# A minibinder for a universal stress protein

A methionine, flanked by a valine and a leucine on a short strand, marks the site examined here. It belongs to a universal stress protein family member from Halobacteriales, represented by what may be a single domain.

Target sequence: MGTILVPYGKDPHRNTVLKFAVERAAAANDDLFVYHINEPEDTSPDQIQAEIEQTIQQTNSAVEFEIAIEDLGTVQEKFEQSTISKQKQLADMIDSPDRDYEYIVMGNIERGPIEGFFLSSMSEAVLNTHALPVMLVPISKTS

Starting minibinder, 66 residues: RRRRLDLRELRSAFGAIGNRVELEEVPTRGVSYVLINVRNGDPEGDIYVLASSPAVLDRFLAYLAR

Backbone model:
């Protein structure tokens, strides 16, 4: 049994990514670690936790999981920055993990218009750690 | 270049989602890819796993083989 890291951000497709991770965890008999950095204008931490729990339960209630939600202000204070502190926090988690992750799951809206993938700044920060495989989940407009 | 790997020892979970695993190297990015075909010839449904070093690639291949 291993652990799959799932960053749960502000992306409107975040639940599609989470559902996919639940399916991969169920199929591999792995559990999930869902990580969210909560911003002031977002839904409350309680609502975010409830949304994650509901999505996992509706997808596969047998999958074990843990949720960690941190306040953006705390993360920004830790890194003394306001613009890239989320990327730094995610990279730090991966580079000095409290647990062994098998891989990290992130969304991929489209393949890049040049060679390779069109990567978000979060995905690039994760890749630059050279620590974990990065699973990119295709995102479509419909199911 | 892509090359197909023999995956008879793949975790059954990943075998159910794809019939082949291909390794594609992209030298300009320094990243090796493991391509898992999720929808049996539907490239828009493909999962890509990126490994940015040989150690990370070997780790994922070992995970697939468990």
């Amino acid at each position: 049994m291993g652990t799959i890291l799932v960053p749960y951000g502000k992306d409107p497709h975040r639940n599609t990514v989470l559902k996919f991770a639940v399916e991969r965890a169920a199929a591999a008999n792995d559990d999930l670690f869902v990580y969210h950095i909560n911003e002031p204008e977002d839904t409350s931490p309680d609502q975010i936790q409830a949304e994650i729990e509901q999505t996992i339960q509706q997808t596969n209630s047998a999958v074990e999981f843990e949720i960690a939600i941190e306040d953006l202000g705390t993360v920004q204070e830790k890194f003394e920055q306001s613009t890239i502190s989320k990327q730094k926090q995610l990279a730090d988690m991966i580079d000095s993990p409290d647990r062994d992750y098998e891989y990290i799951v992130m969304g991929n809206i489209e393949r890049g218009p040049i060679e390779g993938f069109f990567l978000s700044s979060m995905s690039e920060a994760v890749l630059n750690t050279h620590a974990l495989p990065v699973m990119l989940v295709p995102i479509s407009k419909t199911s | 270049r892509r090359r197909r790997l023999d995956l008879r020892e793949l975790r059954s979970a990943f075998g159910a989602i794809g019939n082949r695993v291909e390794l594609e190297e992209v030298p300009t990015r320094g990243v090796s890819y493991v391509l898992i075909n999720v929808r049996n010839g539907d490239p828009e449904g493909d999962i890509y796993v990126l490994a940015s070093s040989p150690a990370v690639l070997d780790r994922f291949l070992a995970y697939l083989a468990r």

Every structure, gain and loss described here was estimated by computation, and none was measured. Each variant was compared with the baseline, the best design up to that point.

## The strand pairing and its surroundings

In the starting model, the binder's third strand paired with target V134 and L136 through backbone hydrogen bonds, while its second helix lay across target P133.

The first variant was R11→L + V49→M + Y63→H. Binder R11 had bonded to the target's A28 backbone and formed a salt bridge with its D30. Binder V49 had rested on target M135, and binder Y63 had bonded to target D30 while lying against E102 and Y103. Predicted affinity was lower. The methionine spread across target P133 to M135 and the histidine kept the tyrosine's partners, but the leucine touched nothing consistently, and binder R66 lost its salt bridge to target E102. Weaker charge pairing may have contributed.

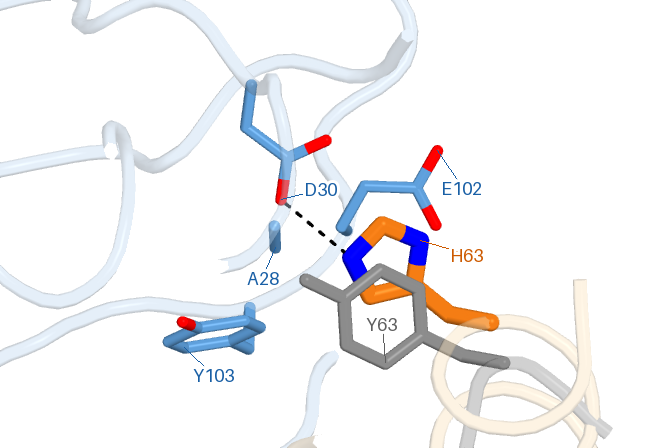
Binder Y63→H near target D30, E102 and Y103, with the old side chain gray, the new one orange and target residues blue. In every panel, a dashed line is a polar contact in that particular model; the description keeps to bonds found in a majority of the models.

In Y48→F + V49→R + F60→H, the original residues had paired with the backbone of target L136, covered target M135 and covered target P133, respectively. The result was a large predicted loss, and the binder could not be placed reliably. Removing a tyrosine hydroxyl need not disturb a backbone bond, so the likelier cause was the arrival of charged and polar groups over two nonpolar target residues.

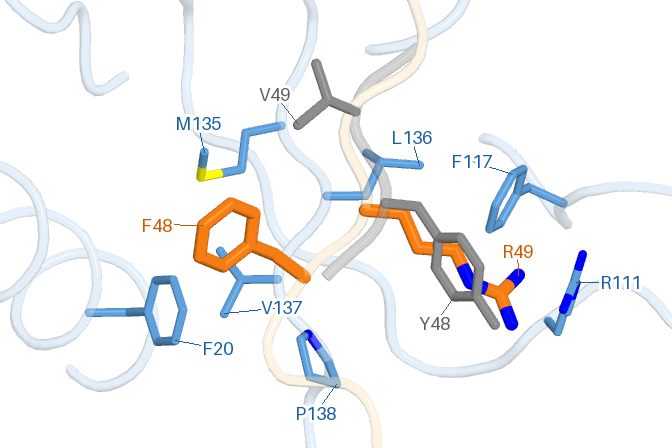
Binder Y48→F + V49→R beside target M135 and L136, with the two designs superimposed.

G30→T + G41→D + A51→V altered two loop glycines and a third-strand alanine, none in steady contact with the target. Predicted affinity increased, and the variant became the baseline. Binder T30 now lay against target E124, V51 grazed target L127 and P133, and D41 made no lasting contact. The small branched side chains may have filled spare room, although credit could not be assigned individually. Binder R11 lost its contacts here too, so they were evidently dispensable in this setting.

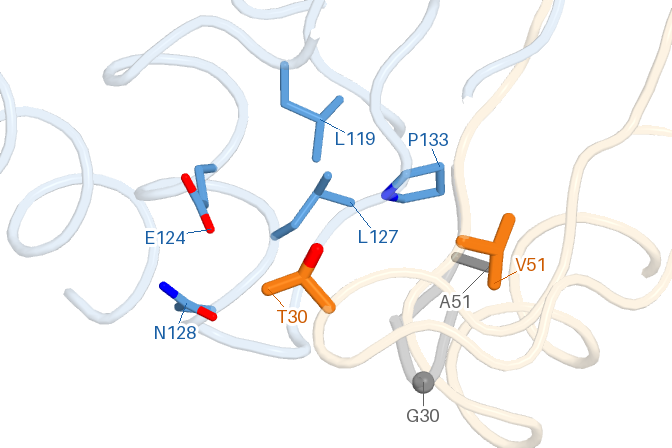
Binder G30→T + A51→V near target E124, L127 and P133, with the two designs superimposed.

Next came I17→V + L50→I + R59→Y. Binder I17 had touched target R24, and binder R59 had bonded to the backbone of target A131. Binder L50 had nestled among target I114, L127 and L136 while pairing with V134. This variant was predicted to bind far worse, with no dependable model of the complex. Isoleucine branches closer to the backbone than leucine and may have fitted that hollow poorly, but losing the arginine could also have mattered.

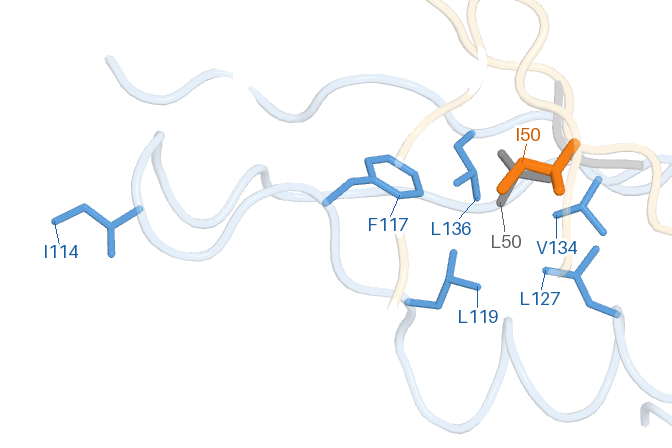
Binder L50→I among target I114, L127, V134 and L136.

## The helices and the nonpolar surface

S12→R + G15→A + V56→P combined two first-helix positions lacking steady target contacts with a second-helix valine that lay on target A131, L132 and P133. Predicted binding was greatly reduced. The proline kept those neighbors and added target H130, while R12 and A15 stayed out of contact. Elsewhere, binder F14, S52 and R59 lost contacts with target M135, H130 and A131, respectively. These indirect changes did not reveal which substitution was responsible.

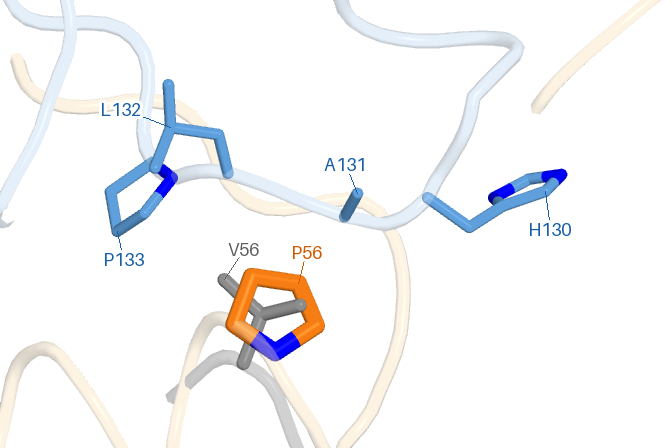
Binder V56→P against target H130, A131, L132 and P133.

L50→A + Y63→H + R66→G involved the leucine in the nonpolar hollow, the tyrosine beside target D30, E102 and Y103, and the terminal arginine that bridged target D30 and E102. A large predicted loss followed. Alanine preserved the backbone bond to target V134 but no longer reached I114 or L136. Histidine still bonded to the target's acidic residues, whereas glycine gave up both salt bridges. Poorer filling and lost charge pairing probably added together.

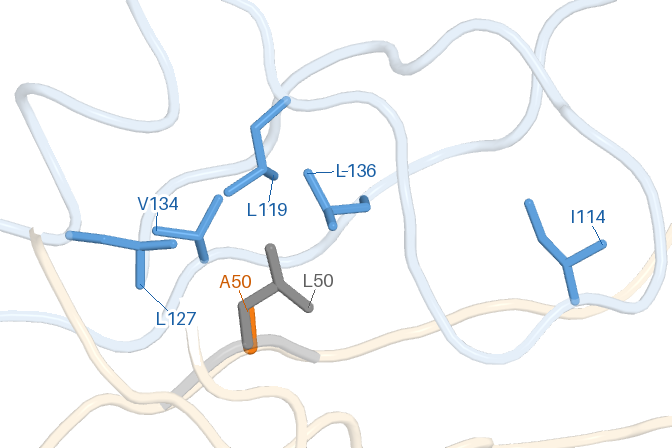
Binder L50→A facing target I114, L127 and L136.

The single substitution L35→H changed a second-strand residue with no consistent target contact. Predicted affinity decreased. The histidine reached target I114, but binder S52 no longer lay against target L127, nor binder F60 against target Y103. A bulky ring here may have disturbed the way the binder's sheet was seated.

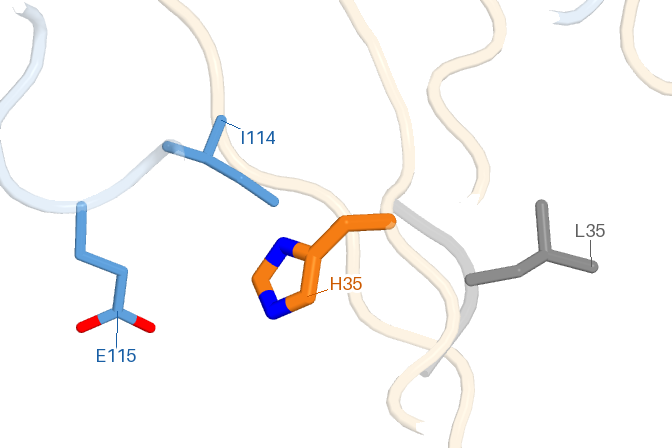
Binder L35→H near target I114 and E115.

In E25→R + V38→M + F60→L, only the phenylalanine had been in steady contact, spanning target Y103 and P133. The variant was predicted to bind worse. Leucine retained target P133 but fell short of Y103, and the other two positions remained off the interface. The contact change was modest, and effects of R25 or M38 on the binder itself could not be excluded.

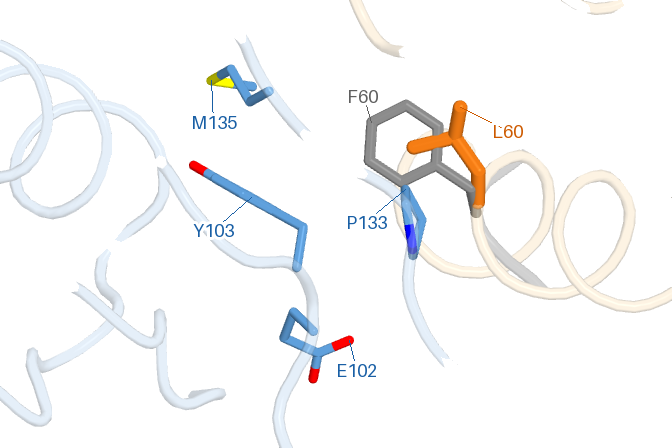
Binder F60→L beside target Y103 and P133.

I47→E + S52→A + F60→K replaced an isoleucine lying on target F20 and M135, a serine hydrogen-bonded to target H130, and the same phenylalanine. Predicted affinity was much lower. The binder shifted, with E47 only brushing target P138, A52 moving onto target P133 and K60 forming a salt bridge with target E102. Binder Y48 lost its backbone bond and V49 left target M135. One new ion pair apparently could not repay the disrupted strand pairing.

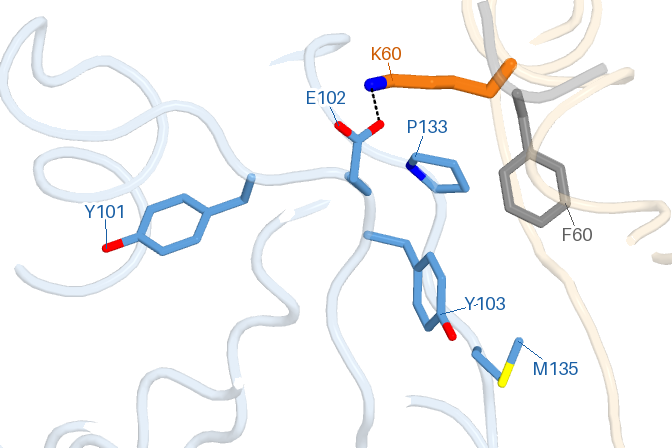
Binder F60→K near target E102, Y103 and P133.

## The binder's sheet and adjoining loop

P27→R, made alone, changed a first-strand proline that had no steady target contact. It gave a predicted gain and was carried forward. The arginine did not engage the target either, but the binder settled into a different position. Binder T30 formed hydrogen bonds with target E124 and N128, and V31 touched target E124, while contacts including that of binder F14 with target M135 disappeared. Removing proline's backbone constraint may have let the following loop approach the target helix.

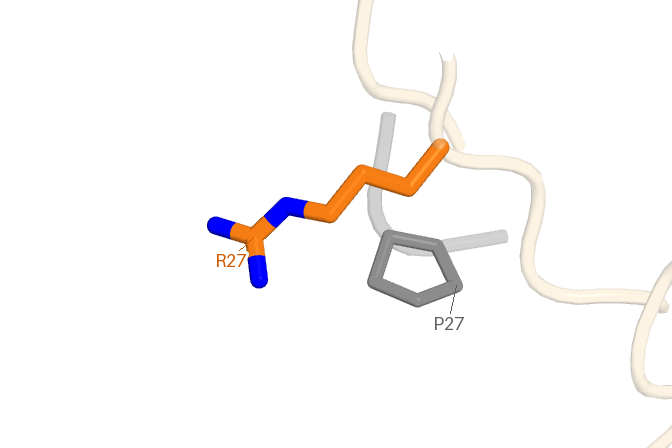
Binder P27→R, with no target residue near enough to be drawn.

R4→P + E44→A + I47→R altered two noncontacting loop residues and the isoleucine, which by then lay on target R24 and M135. Predicted affinity fell sharply. Binder A44 grazed target R24, and R47 kept the isoleucine's neighbors but placed its positive charge near that same arginine. Binder D42 gained a salt bridge to target R24, yet the bond from binder T30 to target N128 was lost. Charge repulsion was a plausible contributor.

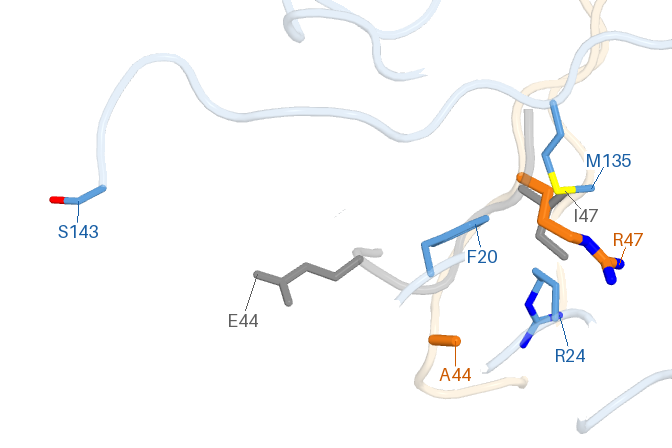
Binder I47→R + E44→A near target F20, R24 and M135.

Y33→L + I47→V + V49→E changed a second-strand tyrosine resting on target L119 and L127, together with the two third-strand residues covering target M135. The predicted loss was large, and no reliable binding arrangement emerged. As with the earlier arginine, a charge at binder position 49 probably suited the methionine poorly, though the two smaller side chains may also have left gaps.

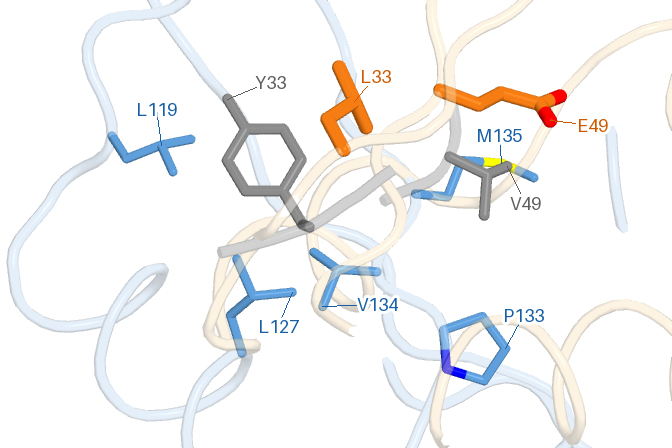
Binder Y33→L + V49→E near target L119, L127 and M135, with the two designs superimposed.

L10→I + G15→A + V26→M affected two first-helix positions and one in the first strand, all without steady target contacts. Predicted binding was improved, making this the new baseline. The new side chains also stayed off the target, but binder T28 gained a hydrogen bond to target E124, and T30 bonded to target N128 through its side chain instead of its backbone. Better internal packing or a steadier helix may have positioned the loop. A15 had also appeared in a large predicted loss, so it was probably not the sole cause of that result.

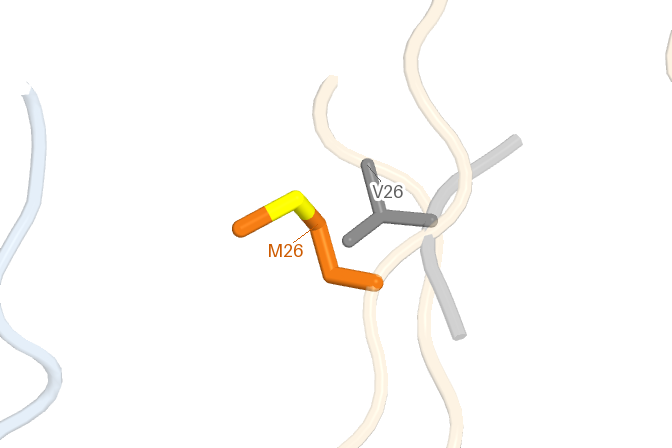
Binder V26→M, shown without target residues because none lies close enough.

## Around target H130 and P133

In L35→F + V49→F + S52→D, the leucine had barely reached target L136, the valine had covered target M135, and the serine had bonded to target H130 and the L127 backbone. Predicted affinity was lower. Binder F35 reached target F117, and F49 added target Y103. Binder D52 kept the bond to target H130 but lost the one to L127, probably because a carboxylate cannot donate a hydrogen bond to a backbone carbonyl. The extra aromatic contacts did not yield a net benefit.

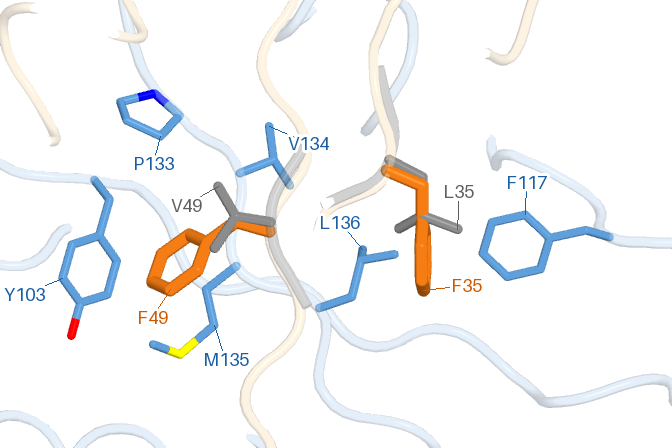
Binder V49→F + L35→F near target Y103, F117 and M135.

V31→H + L35→Y + S52→W placed rings at those same leucine and serine positions and at a loop valine lying on target L127 and N128. Predicted binding was much reduced. Binder H31 bonded to target N128 and Y35 touched target L136. Binder W52 lay against target L127, H130 and V134 but made neither of the serine's hydrogen bonds. Bonds from binder T28 and T30 to the target helix were also lost, suggesting that the added bulk displaced the loop.

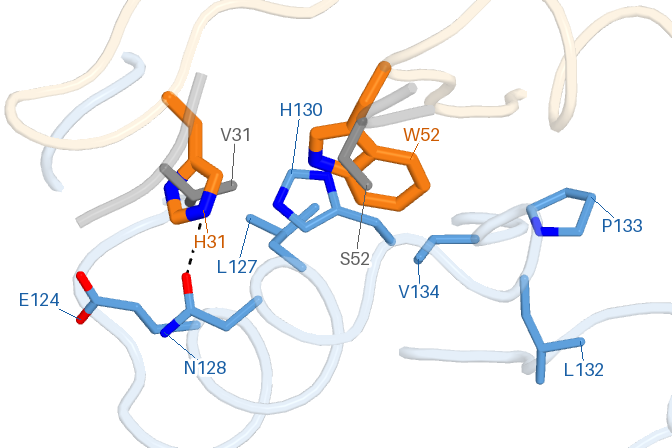
Binder S52→W + V31→H near target L127, N128 and H130.

P54→Q + V56→P + F60→L changed three second-helix residues. The proline had made no steady contact, the valine had covered target H130 through P133, and the phenylalanine had touched target P133 and M135. Predicted affinity increased, and all three substitutions were retained. Binder Q54 stayed out of contact, P56 kept the valine's partners, and L60 touched only target P133. Binder V49 and V51 also settled onto target P133, and S53 bonded to the target's H130 backbone. P56 and L60 had each appeared in an earlier predicted loss, so their value seemed to depend on context. Moving the proline from position 54 to 56 may have reshaped the start of the helix.

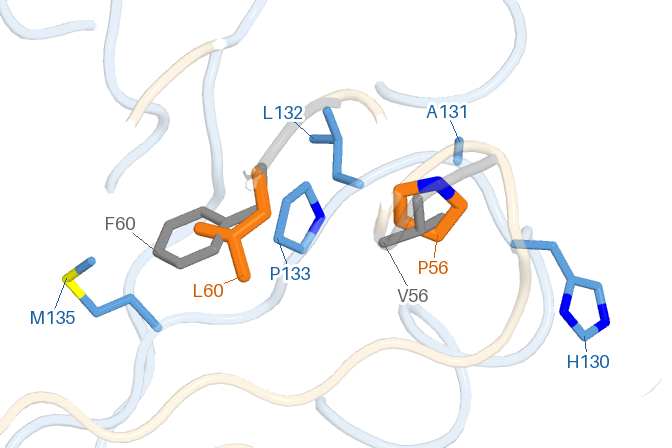
Binder V56→P + F60→L beside target H130, P133 and M135.

## The complex as a whole

That last variant was the best overall, with a confidently modelled interface and much higher predicted affinity than the starting design. It carried L10→I + G15→A + V26→M + P27→R + G30→T + G41→D + A51→V + P54→Q + V56→P + F60→L.

Final sequence: RRRRLDLREIRSAFAAIGNRVELEEMRTRTVSYVLINVRNDDPEGDIYVLVSSQAPLDRLLAYLAR

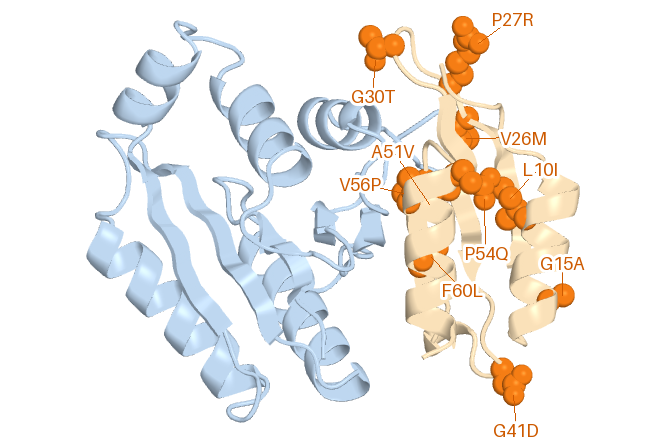
The final complex, with the target pale blue, the binder pale orange and side chains that differ from the start as orange spheres.

The predictions favored a binder strand paired with target V134 and L136 through positions 48 and 50, with nonpolar side chains around it. These included leucine at 50 against target L127 and L136, valine at 49 over target M135, and tyrosine at 33 on target F117, L119 and L127. Binder V51, P56 and L60 covered target P133.

At the margins, the models favored small hydrogen-bonding side chains: binder T28 and T30 for target E124 and N128, and S52 for target L127 and H130. Binder R59, Y63 and R66 complemented the target's acidic D100, D30 and E102.

The changes to avoid, judged mostly from combined substitutions, were charges at binder positions 47 and 49, a shorter or differently branched side chain at 50, rings at 35, and loss of the serine at 52. Positions outside the interface also deserved attention, since predicted gains came from substitutions that never touched the target.